# Tuning a minibinder against flagellar FliJ

A tyrosine sits in a loop between helices of the bacterial flagellar protein FliJ, the target of this 77-residue minibinder. Around it lies a mixed surface of leucines, isoleucines, small polar groups and charged side chains.

Target sequence: MSRLKILSKLLEIKKNNLEKYELDLRKTRYELHLEEEKLENLKNKLKESSNLYNDNQVSIGELELIHNYIEALTKETKERKRTLEIKEKEFEEKKNQVLSIYRESKLIELLGKKIQFEEEKKKAIREQQWIDFISLLKKVNR

Starting binder sequence: SSVIIRIISAIAEAAARLTVSLRKLRHRARRVFKQLANADDDDDIEDLIERLLRIIRFIIKTLRIIKKLDKILDKAD

Folding the sequences together gives this model.
């Protein structure tokens, strides 16, 4: 019984940790999704920048504004890509932590079931031995 | 004076040649913008942006030179 009690306590601790890490993983996934959306928006702004040029821009000042705008969008895109890589790595690390805790919980659970099955088997053997003994006593006291 | 007239004529010819170059650069910029609008691959988009920024810088430089040459020609009149 103390082995099963210890394993049950360990399983409870692992399941509580699993819930905590799963919530953190979901938060990281959401943050990753937000960065992906920022990059898609920047890509669309770069593609749409042609509309600024097609307005018959003839002044040097207006051309400089267009150049600086595209350059600024390009710089921000590079920064967002770096942030995305960091978030992707962070997500992968947290995903592996969740999987590790899940695997440990499954092993503890399976071990507990194995121990319970072996104890039930031993109990059934003892009960059959008792039944056989009582049957023998009934034959002798006849 | 014939020396002054020859210098003015050379400046006018340079301005005319730069105006032709400007038209070609603007046409190329429009084509690159169109390619950028239709691009899907990130590497292609990056290449098109680098090309586009280079073309716009050449357009700005060409316009500045034409403006300087026109100012010289206006003073000669």
């Amino acid at each position: 019984m103390s082995r099963l009690k210890i394993l049950s306590k360990l399983l409870e601790i692992k399941k509580n940790n699993l819930e905590k890490y799963e919530l953190d993983l979901r938060k990281t996934r959401y943050e990753l999704h937000l960065e992906e959306e920022k990059l898609e928006n920047l890509k669309n702004k770069l593609k749409e920048s042609s509309n600024l040029y097609n307005d018959n821009q003839v002044s040097i000042g207006e051309l400089e504004l267009i150049h600086n705008y595209i350059e600024a969008l390009t710089k921000e895109t590079k920064e967002r890509k770096r942030t995305l890589e960091i978030k992707e790595k962070e997500f992968e690390e947290k995903k592996n932590q969740v999987l590790s805790i899940y695997r440990e919980s499954k092993l503890i659970e399976l071990l507990g079931k194995k121990i319970q099955f072996e104890e039930e088997k031993k109990k059934a053997i003892r009960e059959q031995q008792w039944i056989d003994f009582i049957s023998l006593l009934k034959k002798v006291n006849r | 004076s014939s020396v002054i007239i020859r210098i003015i004529s050379a400046i006018a010819e340079a301005a005319a040649r730069l105006t032709v170059s400007l038209r070609k650069l603007r046409h190329r910029a429009r084509r690159v913008f169109k390619q950028l609008a239709n691009a899907d691959d990130d590497d292609d988009i990056e290449d098109l942006i680098e090309r586009l920024l280079r073309i716009i810088r050449f357009i700005i430089k060409t316009l500045r030179i034409i403006k300087k040459l026109d100012k010289i020609l206006d003073k000669a009149d």

All structures and binding effects here are model predictions, and experiments might show something different.

At the start, the binder's first helix sets A29 and F33 against that tyrosine, FliJ's Y53. Its connecting loop meets FliJ's K47, and its second helix lays I49, L53, I56 and I60 along the target's helices. Each mutant is built on and compared with the template, the best design so far. Mutations always refer to the binder.

1. If F33S/L36Q/L53Q/I59F is made, the binder is predicted to bind FliJ far worse. In the template, F33 lies against FliJ's S49, S50, Y53 and I70, and L53 against its H67 and I70, while L36 and I59 only graze the target. The mutant has no reliable docked position. Making three hydrophobic side chains polar is a plausible cause, though none can be singled out.

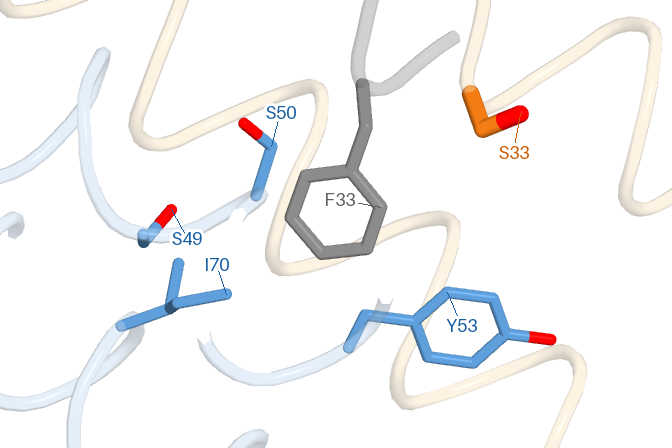
F33S overlaid on the template's pose near FliJ's S49, S50, Y53 and I70, with the old side chain gray, the new one orange and target residues blue. The close-ups each come from a single predicted structure, whose polar contacts are dashed; the description keeps to bonds found in a majority of the models.

2. Once R26Q/I59M/R64K is made, the predicted interaction with FliJ is strengthened. On the first helix, Q26 rests on FliJ's V58, which the arginine only brushes. On the second, flexible M59 settles against FliJ's Y53 and L63, and I56 also gains contact with that leucine. K64 stays against FliJ's I60 but lacks the arginine's salt bridge to its E64. Closer packing around the target's loop may explain the gain. This mutant becomes the template.

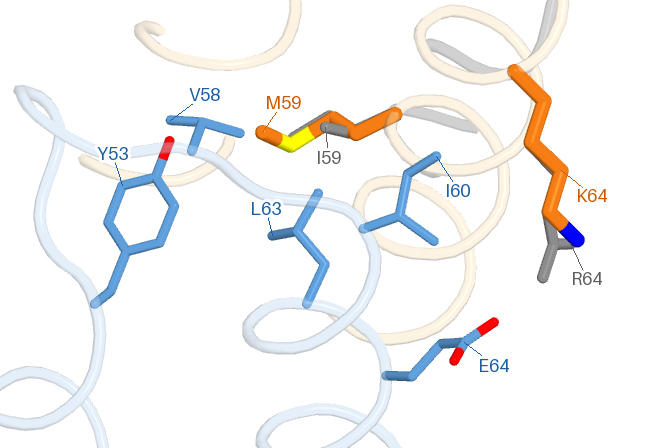
R64K and I59M beside FliJ's Y53, V58, I60, L63 and E64.

3. What is modeled here is F33N/I49R/I56L/L63A, and it appears to impair binding severely. N33 keeps FliJ's S50 and Y53 but loses its S49 and I70, L56 shifts toward its Y53 and I66, and A63 no longer reaches its V58. R49 hydrogen-bonds to FliJ's T74, yet brings a charge up against its hydrophobic L46. That mismatch and the lost packing may outweigh the new contacts.

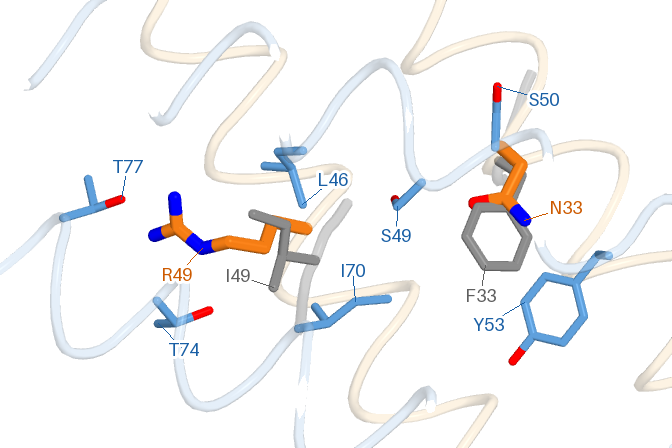
F33N and I49R with FliJ's L46, S50, Y53, I70 and T74.

4. In the K24R/D40S/I56L mutant, the binder's predicted hold on FliJ is about the same, so the template stays. Position 24 has no lasting contact either way. S40 gives up the binder loop's salt bridge to FliJ's K47, and L56 keeps the target's H67 but loses its L63. Those contacts seem dispensable here, or are offset by a new hydrogen bond from Q26 to the backbone of FliJ's D55.

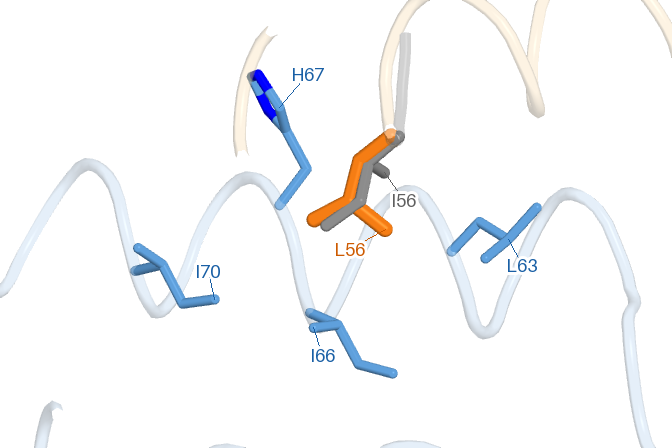
I56L among FliJ's L63, I66, H67 and I70.

5. If A37M/D40P/D42I/L53V is made, the binder is expected to bind far worse. No convincing complex emerges. The mutations remove acidic groups near FliJ's K43 and K47, put a rigid proline in the binder's loop, and shorten the leucine that covers FliJ's H67 and I70. Any of these could contribute.

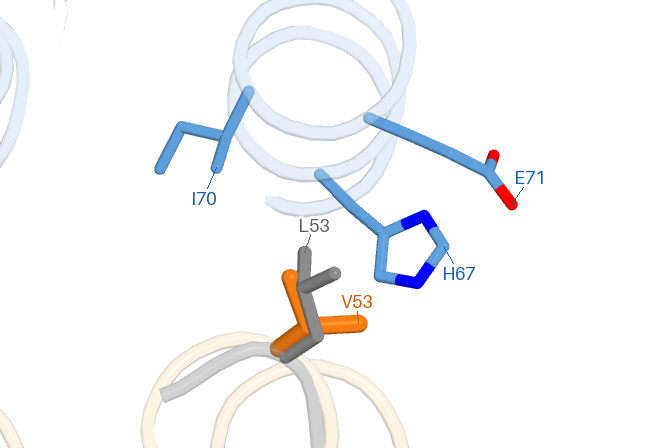
L53V overlaid on the template's pose beside FliJ's H67, I70 and E71.

6. Once A29V/E46K/I56F/R57A is made, the modeled interaction is preserved at about the template's level. V29 still meets FliJ's Y53, and the larger F56 adds the target's Y53 and I66 to its L63 and H67. Positions 46 and 57 lose only faint contacts, while F33 slips off FliJ's I70. There seems to be room for a ring at 56, but without a net gain nothing is carried forward.

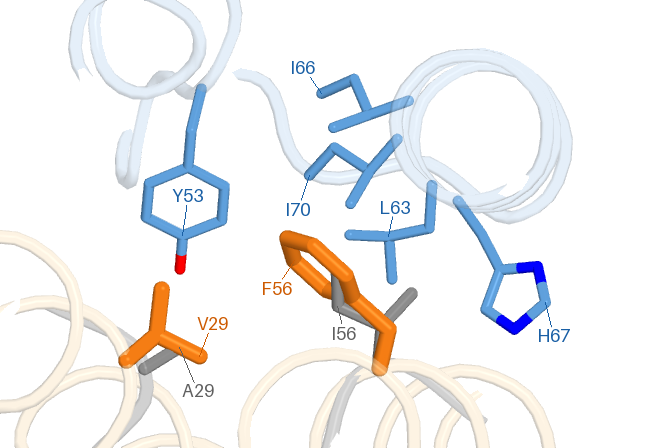
I56F and A29V with FliJ's Y53, L63, I66, H67 and I70.

7. The modeled change is D42N/L52F/L53H, and it appears to impair binding greatly. The binder's placement becomes uncertain. In the template, D42 and L52 make only glancing contact, whereas L53 sits on FliJ's H67 and I70. A polar histidine may suit that spot poorly, though the bulkier F52 or the lost charge at 42 could also matter.

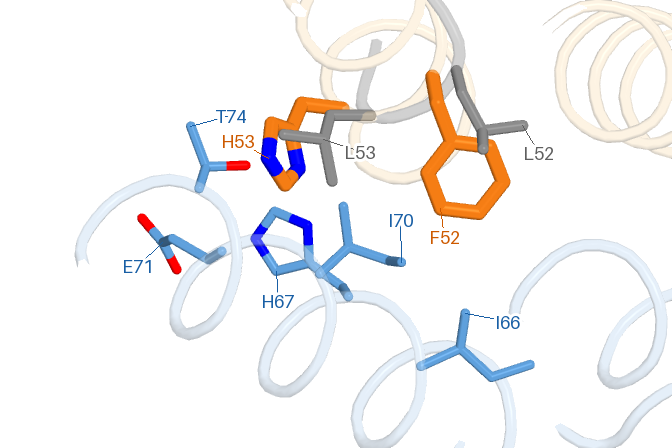
L53H and L52F near FliJ's I66, H67, I70, E71 and T74.

8. In the Q26K/A29R/I56L mutant, the computed hold on FliJ is essentially unchanged. K26 still rests on FliJ's V58, and R29 keeps its Y53 while adding a salt bridge to its D55. Meanwhile L56 loses the target's L63 and M59 loses its Y53. Gains and losses seem to cancel, and the template stays.

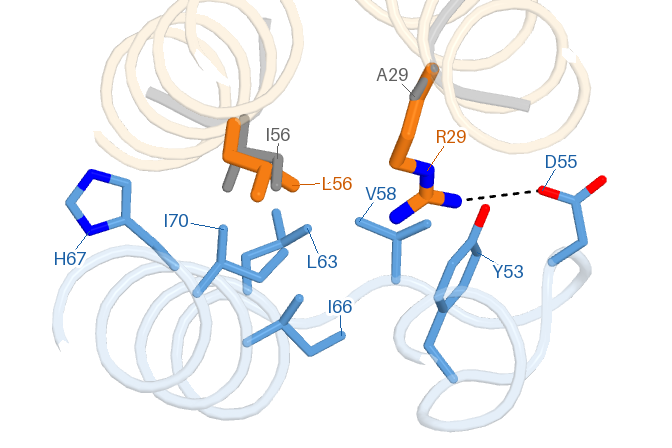
I56L and A29R with FliJ's Y53, D55, L63 and H67.

9. If Q26I/R30Q/L36F is made, the binder is predicted to bind far worse. In the template, Q26 touches FliJ's V58, R30 forms a salt bridge with its D55, and L36 leans on its L46. The mutant gives no trustworthy arrangement to inspect, but neutral glutamine cannot keep that bridge, and phenylalanine may be too bulky at 36.

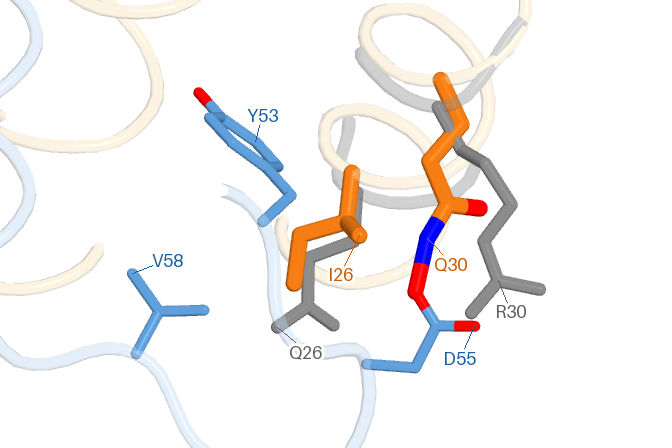
Q26I and R30Q near FliJ's Y53, D55 and V58.

10. Once F33V/A37Q/D42S is made, the predicted interaction is roughly preserved. Of the phenylalanine's partners, V33 keeps only FliJ's S50. Q37 gains a hydrogen bond to the target's N51, S42 remains peripheral, and E46 picks up a salt bridge to FliJ's K81. The ring at 33 thus looks replaceable, at least in this company. The template is retained.

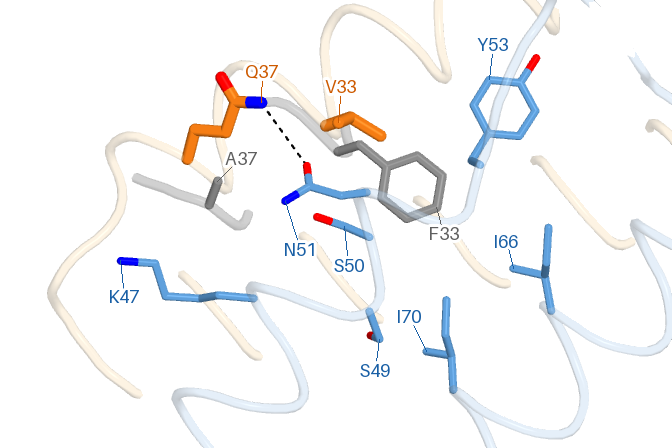
F33V and A37Q with FliJ's K47, S50, N51, Y53 and I70.

11. What is modeled next is R30Y/L36Y/D40E/I56V, and it appears to weaken binding sharply. No dependable binding mode is found. Y30 cannot replace the salt bridge to FliJ's D55, and Y36 brings a large ring to where leucine meets its L46. These seem likelier causes than E40, which keeps its charge, or the slightly smaller V56, but the effects cannot be separated.

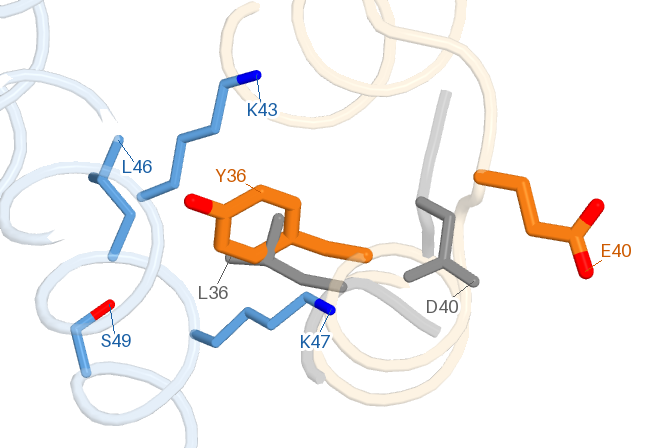
L36Y and D40E near FliJ's K43, L46, K47 and S49.

12. In the A29Y/R30K/I49S/R57Y mutant, the predicted hold on FliJ is weaker. Y29 lies against FliJ's Y53 and hydrogen-bonds to the backbone of its S50, K30 keeps the bridge to its D55, and position 57 stays marginal. However, little S49 hardly reaches FliJ's L46, and F33 loses the target's S49 and Y53. The lost hydrophobic packing probably costs more than the new bonds return.

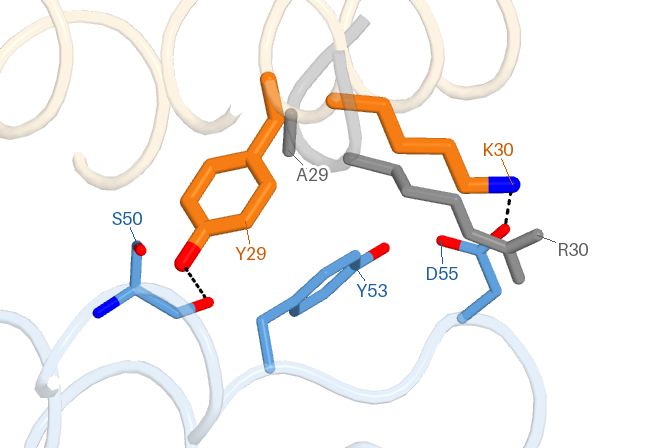
A29Y and R30K beside FliJ's S50, Y53 and D55.

13. If A29E/R30E/F33I is made, binding is expected to be far worse. The binder cannot be placed with any certainty. E30 reverses the charge that pairs with FliJ's D55, and E29 adds another acid nearby, so repulsion is a reasonable suspect. I33 also removes the ring that lies against the target's Y53.

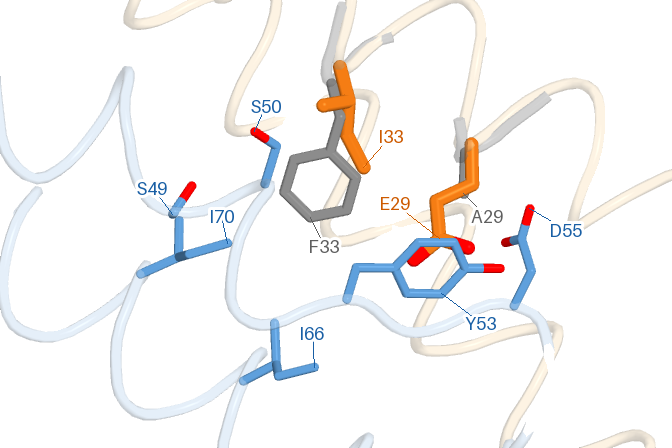
F33I and A29E overlaid on the template's pose near FliJ's S50, Y53, D55 and I70.

14. Once R30V/A37D/D40T/M59F is made, the modeled interaction is badly undermined. There is no well-defined complex. V30 and T40 lack the charges that pair with FliJ's D55 and K47, and D37 adds an acid at a lightly touching position. Rigid F59 may also fit the target's Y53 and L63 less easily than methionine.

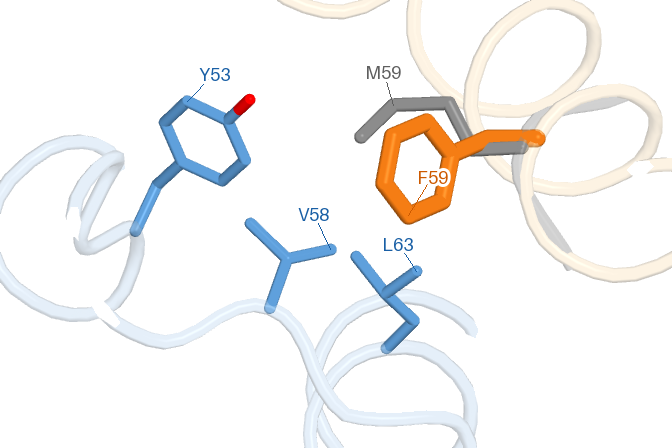
M59F overlaid on the template's pose beside FliJ's Y53, V58 and L63.

15. This time the modeled change is R30N/F33L/L53I/I56A, and it appears to impair binding heavily. Again the docking is unresolved. Three replacements stay hydrophobic, but they shrink or reshape side chains covering FliJ's Y53, L63, H67 and I70. Poorer fit, along with losing the charged partner of the target's D55, could account for the result.

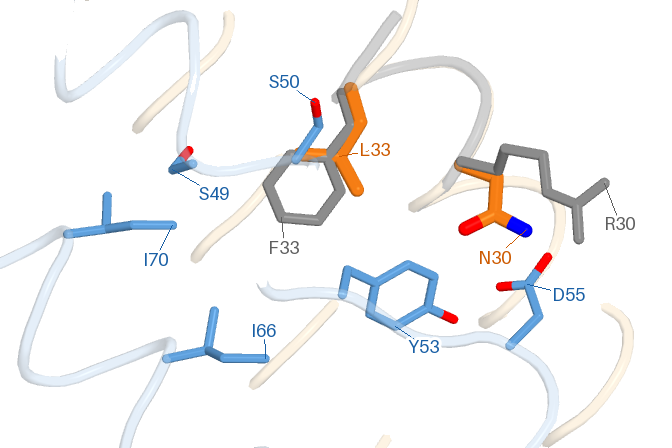
F33L and R30N overlaid on the template's pose near FliJ's S50, Y53, D55 and I70.

16. In the A29Y/F33N/A37Q/E46I mutant, the predicted hold on FliJ is stronger. Y29 lies against FliJ's Y53 and hydrogen-bonds to its S50 backbone. N33 trades aromatic packing for hydrogen bonds to the target's S50 and N51, and Q37 bonds to its K47 and S50. I46 rests along FliJ's K78, and Q26 moves from the target's V58 to bond with its Y53 and D55, while D40 loses its salt bridge. Y29, N33 and Q37 each appear in earlier mutants that bring no gain, so they may work together as a polar network, though I46 could also contribute. This mutant becomes the template.

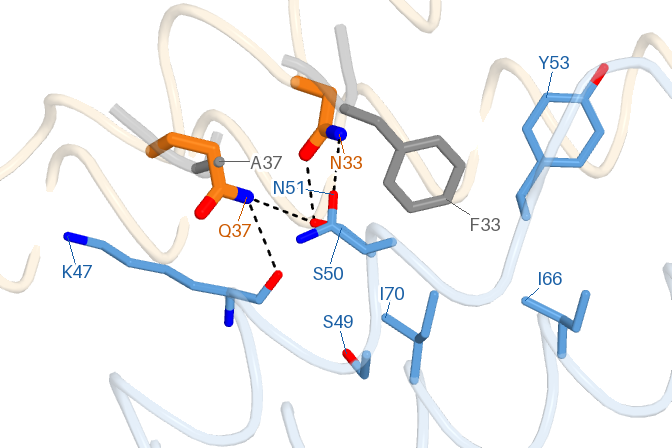
F33N and A37Q with FliJ's K47, S50, N51 and Y53.

17. If Y29F/D43I/I46V/L53E is made, the binder is predicted to bind worse. F29 lacks the hydroxyl that bonds to FliJ's S50 backbone, I43 forfeits a salt bridge to its K81, and V46 draws back from its K78. E53 hydrogen-bonds to the target's H67, but leaves its I70 and sits near its like-charged E71. Each change plausibly costs something, and none is kept.

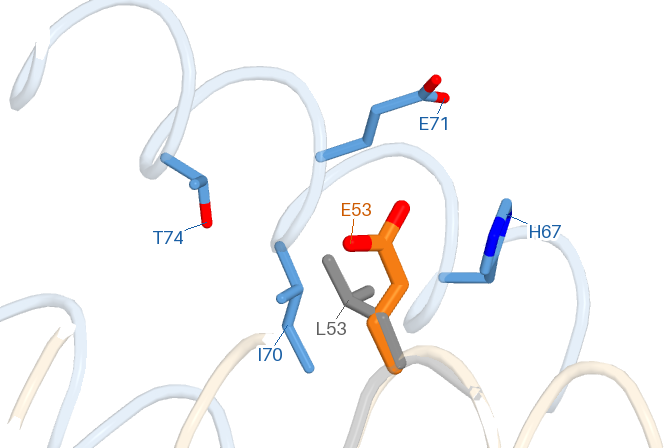
L53E beside FliJ's H67, I70, E71 and T74.

The best design is mutant 16, which carries R26Q/A29Y/F33N/A37Q/E46I/I59M/R64K relative to the start. It is predicted to bind far better than the starting binder, with a confidently modeled interface.

Final binder sequence: SSVIIRIISAIAEAAARLTVSLRKLQHRYRRVNKQLQNADDDDDIIDLIERLLRIIRFMIKTLKIIKKLDKILDKAD

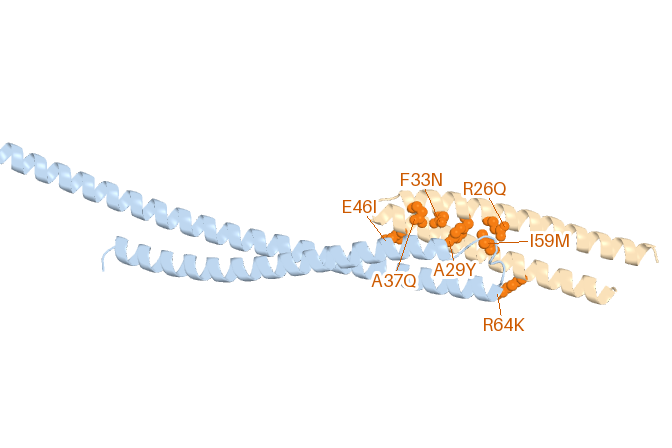
The final complex, with FliJ pale blue, the binder pale orange and side chains that differ from the start as orange spheres.

On the binder's second helix, the predictions favor a hydrophobic stripe: I49 against FliJ's L46 and I70, L53 against its H67 and I70, I56 and I60 against its L63, and M59 against its Y53. Position 56 can accept leucine or phenylalanine. At the edges they favor complementary charges, with D42, D43 and E50 meeting FliJ's K43, K81 and K78, and K64 reaching its E64 in the final model.

On the first helix, they favor a positive side chain at 30 for FliJ's D55, leucine at 36, and the hydrogen-bonding set Q26, Y29, N33 and Q37 along the target's stretch from K47 to D55. They disfavor replacing L53, making 49 polar or charged, removing the positive charge at 30, and putting aromatic rings at 36 or 59. Because every mutant combines several mutations, these preferences are inferred from recurring patterns.